The starting design is a nanobody that sits against a helical face of an HPt domain-containing protein from Sphingomonas, mainly through CDR2, with help from CDR1, CDR3 and the framework. Structures and binding effects here all come from computational prediction, not measurement.

Target sequence: MAEFEARMAVLRERFAVRARGDAGLVEAHARNGDRSALRDLCHALAGTAGMFGFSALGDAAGAVEDAVDEGVAEVQLQHLVTQLLAEVQRLPQGR

Starting nanobody, numbered sequentially rather than by an antibody scheme: EVQLVESGGGVVQPGGSLRLSCAASGSILSVQGAAWYRQAPGKQRELVALIAGYGITDSADSVKGRFTISRVNAKDTVYLQMNSLRPEDTALYYCYMYIRRRGVSEDYWGQGTLVTVSS

In silico complex, binder last:
């Protein structure tokens, strides 16, 4: 029955809309130096994106999370955040 | 190496309750999301309930209001509370987890725990 695939498609769409809405939060946390908030948001993005098959986005969010945990320099962190935002822009738009 | 350990299956009368649990074993891991699937004899495996980040949870229409998926934030354990069980819920229940380890994310499946609902 196609009900399962239709349900998964709805969940993927819901995720894409919410992740696009969070692009501003990603930028703000990075700009304000709130690495804890940035890390937490990227942790949720990485797991949820990968679970729904958005692996490039998941990898980019995971890279930001790892960079915060490792304490990398601001320049490198900003580079990774820029790459993450590019992946968010590649998400399918709703209708 | 990661292993999923399922428990809580068994035989129960109609109307009864069971709580399934699934724990990820291994070091340096982070459970990103989880789900329970089930497969009844002669049928295809179907999604029962799912929990992910971003406040996303869902369950199959056939179990809505009766089954609840949950997790404890500090633990690598996911639960399925199964209430008002019916004979149609008889199946092998599989735990699924999406787990991140050292920057790599992978799918893991449990071996299944049997739930039998009968008089």
């Amino acid at each position: 029955m196609a009900e399962f695939e239709a349900r998964m498609a709805v969940l993927r769409e819901r995720f894409a809309v919410r992740a696009r809405g969070d692009a501003g939060l990603v930028e703000a946390h990075a700009r304000n130096g709130d690495r804890s908030a940035l890390r937490d948001l990227c942790h949720a993005l990485a797991g949820t994106a990968g679970m729904f098959g958005f692996s490039a986005l998941g990898d980019a969010a995971g890279a930001v999370e790892d960079a915060v945990d490792e304490g990398v320099a601001e320049v490198q962190l900003q580079h990774l955040v820029t790459q993450l935002l590019a992946e968010v822009q590649r998400l399918p738009q709703g209708r | 190496e990661v292993q999923l350990v399922e428990s809580g299956g068994g035989v129960v009368q109609p109307g009864g309750s069971l709580r399934l649990s699934c724990a990820a074993s291994g070091s340096i891991l982070s459970v990103q999301g989880a789900a329970w699937y089930r497969q009844a004899p002669g049928k295809q495996r179907e999604l029962v309930a799912l929990i992910a980040g971003y406040g996303i949870t869902d369950s199959a229409d056939s179990v809505k209001g009766r089954f609840t998926i949950s997790r404890v934030n500090a633990k690598d354990t996911v639960y399925l509370q199964m209430n008002s069980l019916r004979p149609e819920d008889t199946a092998l229940y599989y735990c699924y987890m999406y787990i991140r380890r050292r920057g790599v994310s992978e799918d893991y499946w449990g071996q299944g725990t049997l739930v039998t609902v009968s008089s």

In CDR2, Tyr54 lies against target Arg18, Asp22, Ala44 and Leu45, while Leu50, Ala52 and Ile56 cover a hydrophobic patch formed by target Met8, Leu11, Phe15, Met51 and Phe52. The binder's Gln32 and Tyr98 rest on the helix around target Gly47. At the edges, the binder's Asp58 and Asp61 form salt bridges with target Arg7, and its Arg100 pairs with target Glu65 and Asp66. This design is the first running best.

After Gly53Pro + Tyr54Arg, the binder is predicted to bind far more loosely, and no reliable pose emerges. Gly53 had hydrogen-bonded through its backbone to target Thr48, and Tyr54 to target Arg18 and Asp22. Proline restricts the loop, and arginine brings positive charge near target Arg18, so either could be responsible.

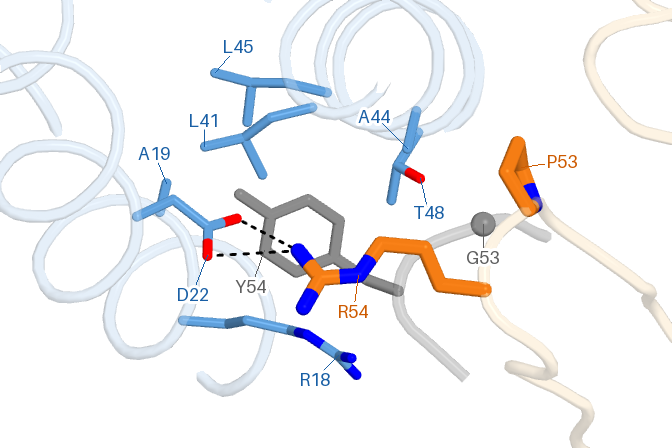
Gly53Pro + Tyr54Arg near target Arg18, Asp22 and Thr48, with old side chains in gray, new ones in orange and target residues in blue. The close-ups each come from a single predicted structure, whose polar contacts are dashed; a bond that most other predictions lack is treated as absent in the text.

Swapped into the running best, Ala52Met + Tyr54Asn is predicted to impair binding severely. The complex is too uncertain to show new contacts. Methionine may crowd the spot where Ala52 meets target Met51, and asparagine offers much less packing surface than the tyrosine ring.

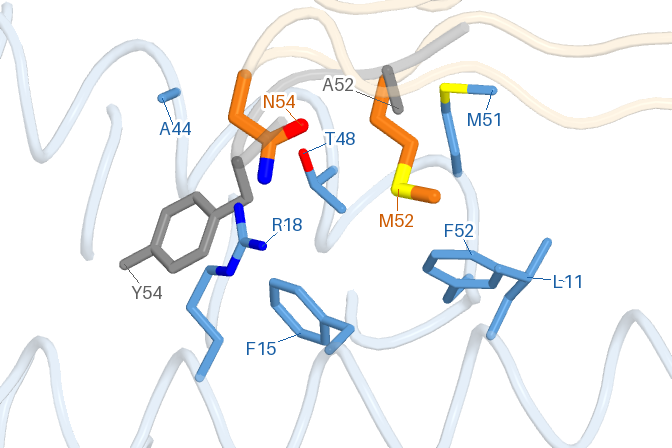
Ala52Met + Tyr54Asn with target Phe15, Arg18, Met51 and Phe52.

All told, the Leu50Phe variant is expected to bind the target about as well as the running best. The ring keeps target Phe52 and trades Met8 and Leu11 for Met51. Elsewhere, the binder's Ala52 and Tyr54 gain packing, but Arg100 loses its salt bridge to target Glu65. The changes seem to cancel, and Leu50 stays.

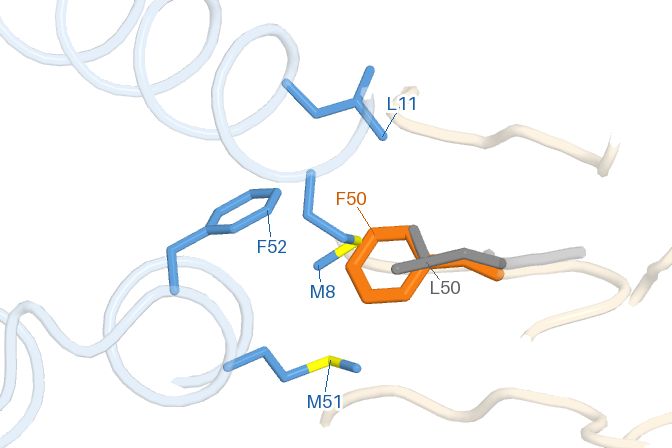
Leu50Phe with target Met8, Leu11, Met51 and Phe52.

Gln32Ile + Thr57Lys renders the binder far more potent at binding the target, by prediction. Gln32 had hydrogen-bonded to the backbone of target Gly47, whereas isoleucine packs against both Gly47 and Thr48. Glycine leaves a helix surface exposed, which plausibly suits a branched nonpolar side chain. Position 57 goes from grazing target Arg14 to bonding with it through the binder's backbone. The binder's Ser30, Ala52 and Tyr54 gain packing, while Leu50 loses some and Gly53 gives up its bond to target Thr48. The credit cannot be divided, and both mutations enter the running best.

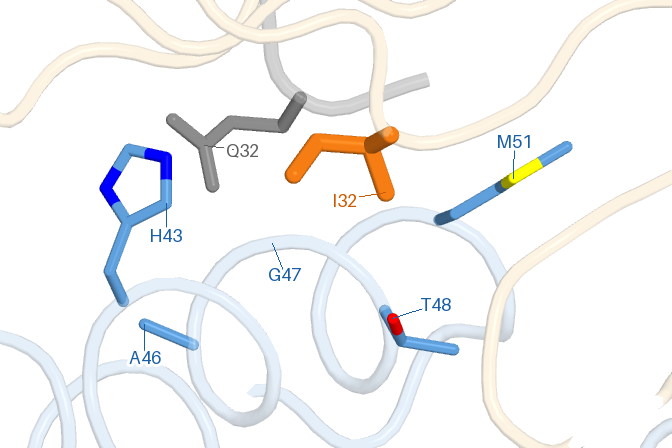
Gln32Ile with target His43, Gly47, Thr48 and Met51.

After Ile32Gln + Ile56Leu, the binder is expected to bind much more loosely. The restored glutamine touches target Gly47 but not Thr48, and Leu56 keeps only Phe52 of the target's Leu11, Phe15 and Phe52. The binder's Ser30 and Arg100 also lose their hold on target His43. Thinner packing across the loops probably explains the drop.

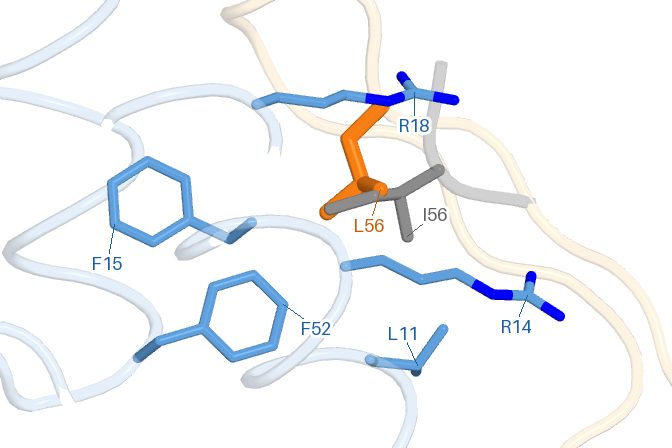
Ile56Leu with target Leu11, Phe15 and Phe52.

Swapped into the running best, Leu50Tyr + Gly53Lys is computed to impair binding sharply, leaving no dependable pose. Leu50 had rested on target Leu11 and Met51, where a tyrosine hydroxyl might be buried without a partner. Lysine adds length and charge where Gly53 only brushed target Thr48.

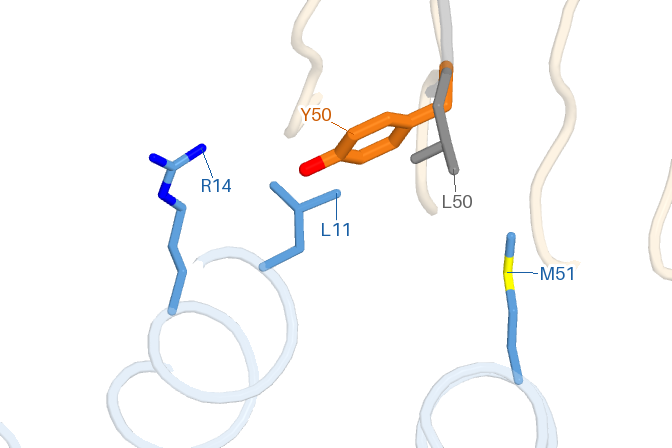
Leu50Tyr, laid onto the earlier design's pose, with target Leu11, Arg14 and Met51.

All told, the Gly53Asn + Ile56Leu variant is predicted to bind the target more strongly, and it becomes the running best. Asn53 only skims target Ala44 and Thr48. Leu56 now keeps target Phe15 and Phe52 and exchanges Leu11 for Arg14, while the backbone of the binder's Asp61 gains a hydrogen bond to target Glu3. These modest shifts do not clearly explain the gain. Leucine is evidently acceptable at 56 in this setting, which suggests that its earlier poor showing owed more to the loss of Ile32.

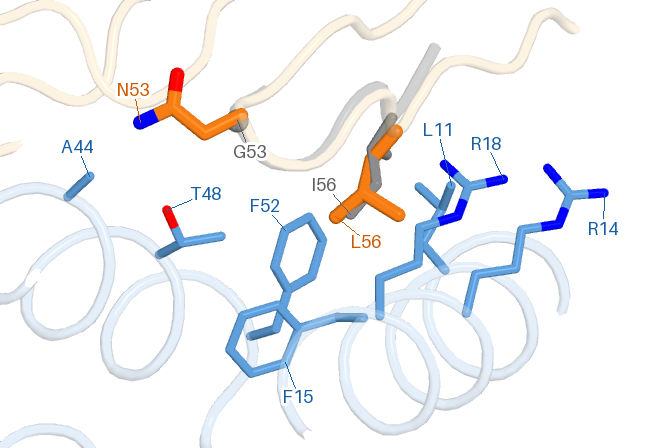
Gly53Asn + Ile56Leu with target Arg14, Phe15, Ala44, Thr48 and Phe52.

Ala52Ser + Tyr54Trp renders the binder far less potent in the prediction, with no credible placement on the target. Serine puts a hydroxyl where Ala52 met the nonpolar target Met51 and Phe52. Tyr54 by now fits among target Phe15, Arg18, Ala19, Asp22, Leu45 and Thr48. Tryptophan is bulkier and lacks the hydroxyl that can bond to Asp22, so it may not fit this pocket.

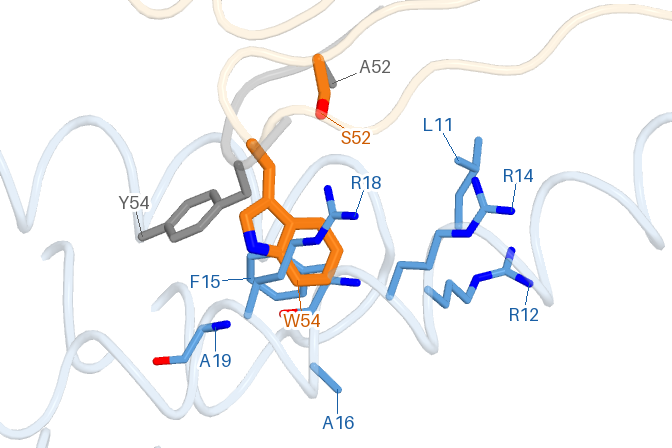
Ala52Ser + Tyr54Trp, laid onto the earlier design's pose, with target Phe15, Arg18 and Ala19.

After Ile32Leu + Tyr98Phe, the binder is predicted to bind far more loosely, and its position becomes uncertain. Ile32 had covered target Gly47, Thr48 and Met51, with Tyr98 alongside on target Gly50 and Met51. Both mutations are conservative, and the old contacts do not reveal whether the altered branching or the missing hydroxyl matters more.

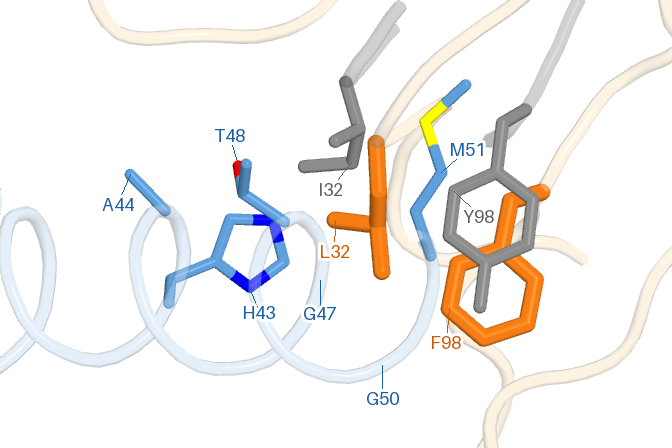
Ile32Leu + Tyr98Phe with target Gly47, Thr48, Gly50 and Met51.

Swapped into the running best, Tyr98Lys is expected to impair binding heavily. This mutation alone is enough to leave the pose unresolved. A flexible, charged chain is probably a poor substitute for a flat ring on the uncharged surface of target Gly50 and Met51.

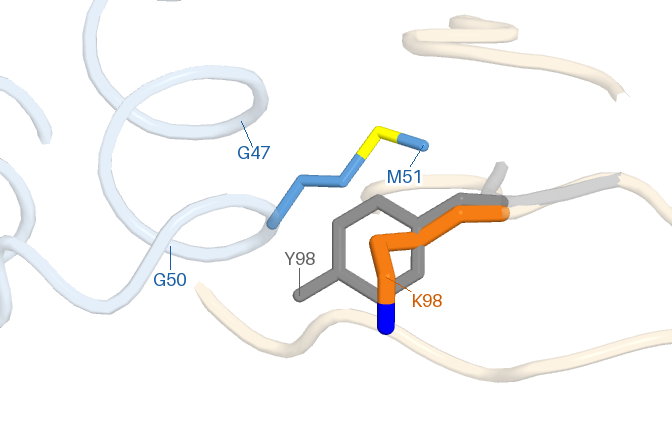
Tyr98Lys, laid onto the earlier design's pose, with target Gly47, Gly50 and Met51.

All told, the Arg100Lys variant is modelled as binding the target far more weakly, without a settled pose. Arg100 had packed against target His43 and formed a salt bridge with target Glu65. Lysine retains the charge, so the reach and flat, hydrogen-bonding guanidinium group of arginine appear to matter.

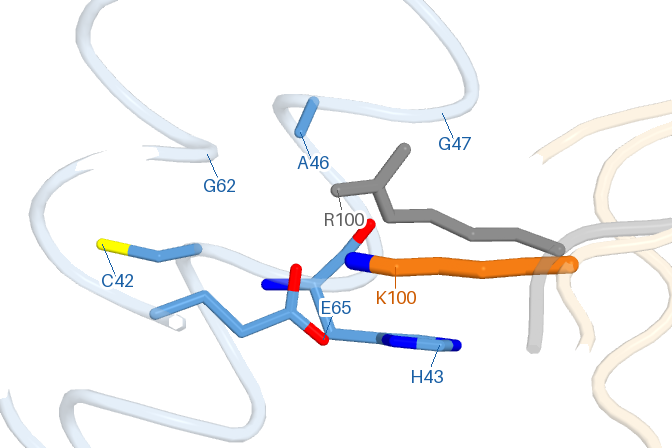
Arg100Lys, laid onto the earlier design's pose, with target His43 and Glu65.

Gly55Asp + Ser105Gln renders the binder much less potent at binding the target, as computed. Asp55 keeps the backbone hydrogen bond to target Arg18, and Gln105 only grazes target Ala46 and Gly47. The binder's Asp58 gains packing on target Arg7, but Ala52 loses target Phe52 and Asp61 loses its bond to target Glu3. These changes seem small for such a drop, though replacing glycine may strain the CDR2 turn.

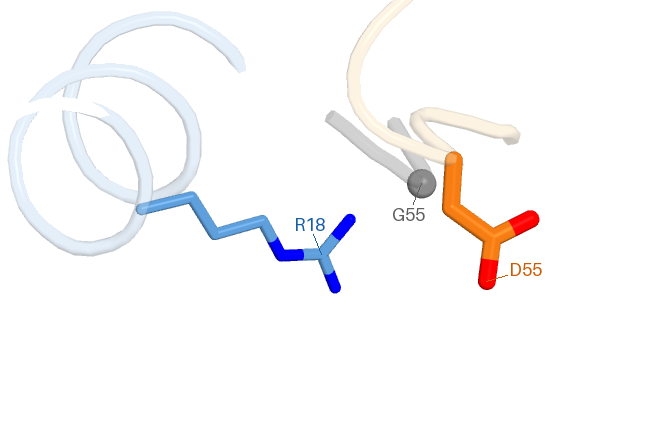
Gly55Asp with target Arg18.

After Asp58Ser, the binder is predicted to bind more tightly, and serine joins the running best. The salt bridge to target Arg7 becomes a hydrogen bond, and packing against target Leu11 remains. Framework Leu47 now packs against Arg7 and bonds to it through its own backbone. The binder's Asp61 loses its salt bridge to that arginine, but its Lys64 no longer sits close to the same positive charge. A small neutral residue seems to let target Arg7 settle against the framework, outweighing the lost ion pairs.

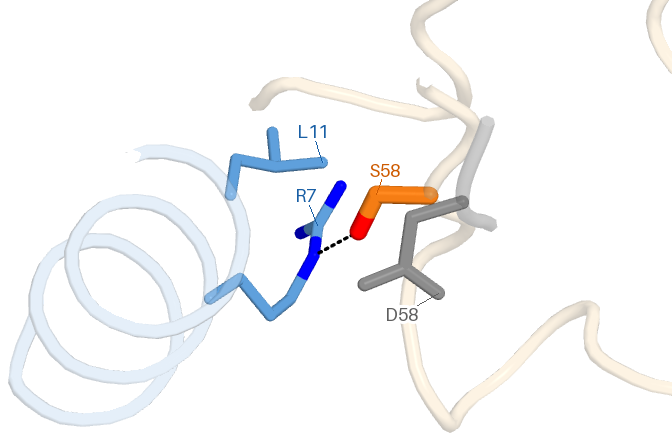
Asp58Ser with target Arg7 and Leu11.

Swapped into the running best, Tyr54Arg + Gly103Lys is predicted to impair binding greatly, and no trustworthy complex forms. Gly103 had been only at the fringe of target Glu65 and Asp66, whereas Tyr54 filled the pocket by target Arg18 and Asp22. Losing the tyrosine is the likelier cause, in line with its other replacements, though none is tested alone.

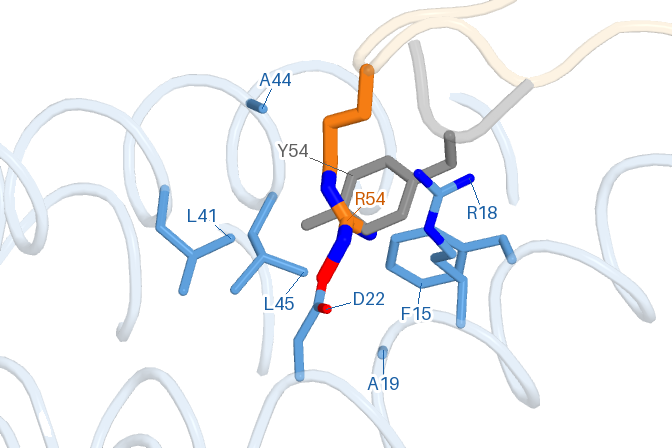
Tyr54Arg with target Phe15, Arg18, Asp22 and Leu45.

All told, the Leu50Phe + Tyr98Trp variant is expected to bind the target far more weakly, with its pose undetermined. Leu50 and Tyr98 both touched target Met51, so enlarging them together may crowd it. Phe50 alone was neutral in the starting design, which casts suspicion on tryptophan, although the surrounding residues have since changed.

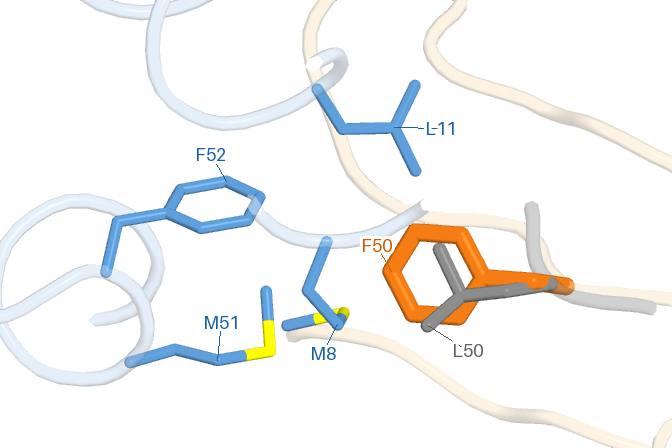
Leu50Phe with target Met8, Leu11, Met51 and Phe52.

Ser30Tyr + Gly103Arg renders the binder far less potent by prediction, again with no convincing pose. Ser30 had packed against and hydrogen-bonded to target His43, a close fit that tyrosine may be too large to keep. Arginine at 103 might be expected to suit target Glu65 and Asp66, but any such benefit fails to rescue the pair.

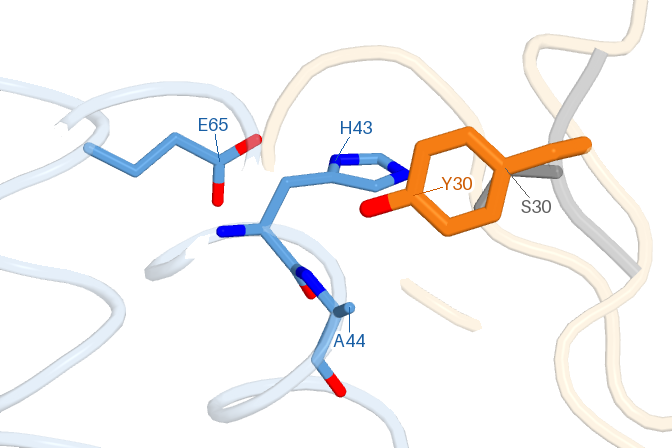
Ser30Tyr, laid onto the earlier design's pose, with target His43, Ala44 and Glu65.

After Ser59Glu + Tyr98His, the binder is expected to bind about as before, so neither mutation is kept. Position 59 loses its backbone hydrogen bond to target Arg7, while the binder's Val48 gains one. His98 retains target Met51 and trades packing on Gly50 for a hydrogen bond to the backbone of target Gly47. A smaller polar ring can apparently stand in for tyrosine, at least in this pairing.

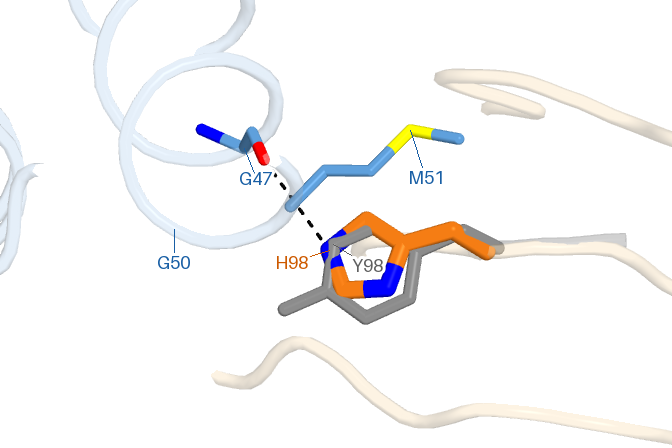
Tyr98His with target Gly47, Gly50 and Met51.

The best design overall carries Gln32Ile + Gly53Asn + Ile56Leu + Thr57Lys + Asp58Ser. It is predicted to bind far more strongly than the starting nanobody, with a confidently modelled interface.

Final sequence: EVQLVESGGGVVQPGGSLRLSCAASGSILSVIGAAWYRQAPGKQRELVALIANYGLKSSADSVKGRFTISRVNAKDTVYLQMNSLRPEDTALYYCYMYIRRRGVSEDYWGQGTLVTVSS

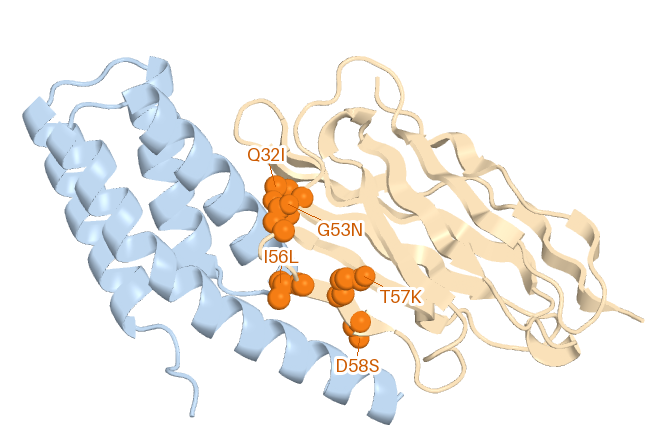
The final complex, with the target in pale blue, the binder in pale orange and the side chains that differ from the start as orange spheres.

The predictions favor a binder built around Tyr54, which fills the pocket between target Phe15, Arg18 and Leu45 and hydrogen-bonds to target Asp22. Around it, they favor compact nonpolar side chains: Leu50, Ala52 and Leu56 over target Leu11, Phe15, Met51 and Phe52, and Ile32 over target Gly47 and Thr48. Position 98 appears to need a modest ring with a polar group, tyrosine or perhaps histidine, against target Met51. At the edges, the models prefer a small Ser30 beside target His43, arginine at 100 to bridge target His43 and Glu65, and neutral serine over aspartate at 58 beside target Arg7.

The clearest things to avoid are lysine at binder positions 98 and 100, each predicted to be very damaging alone. With less certainty, because the mutations come in pairs, the predictions also disfavor replacing Tyr54, Ile32, Ala52 or Gly55, putting proline or lysine at 53, and adding bulk at 30 or 98 or a long basic side chain at 103. Overall, they reward close shape fit on these helices more than added size or charge.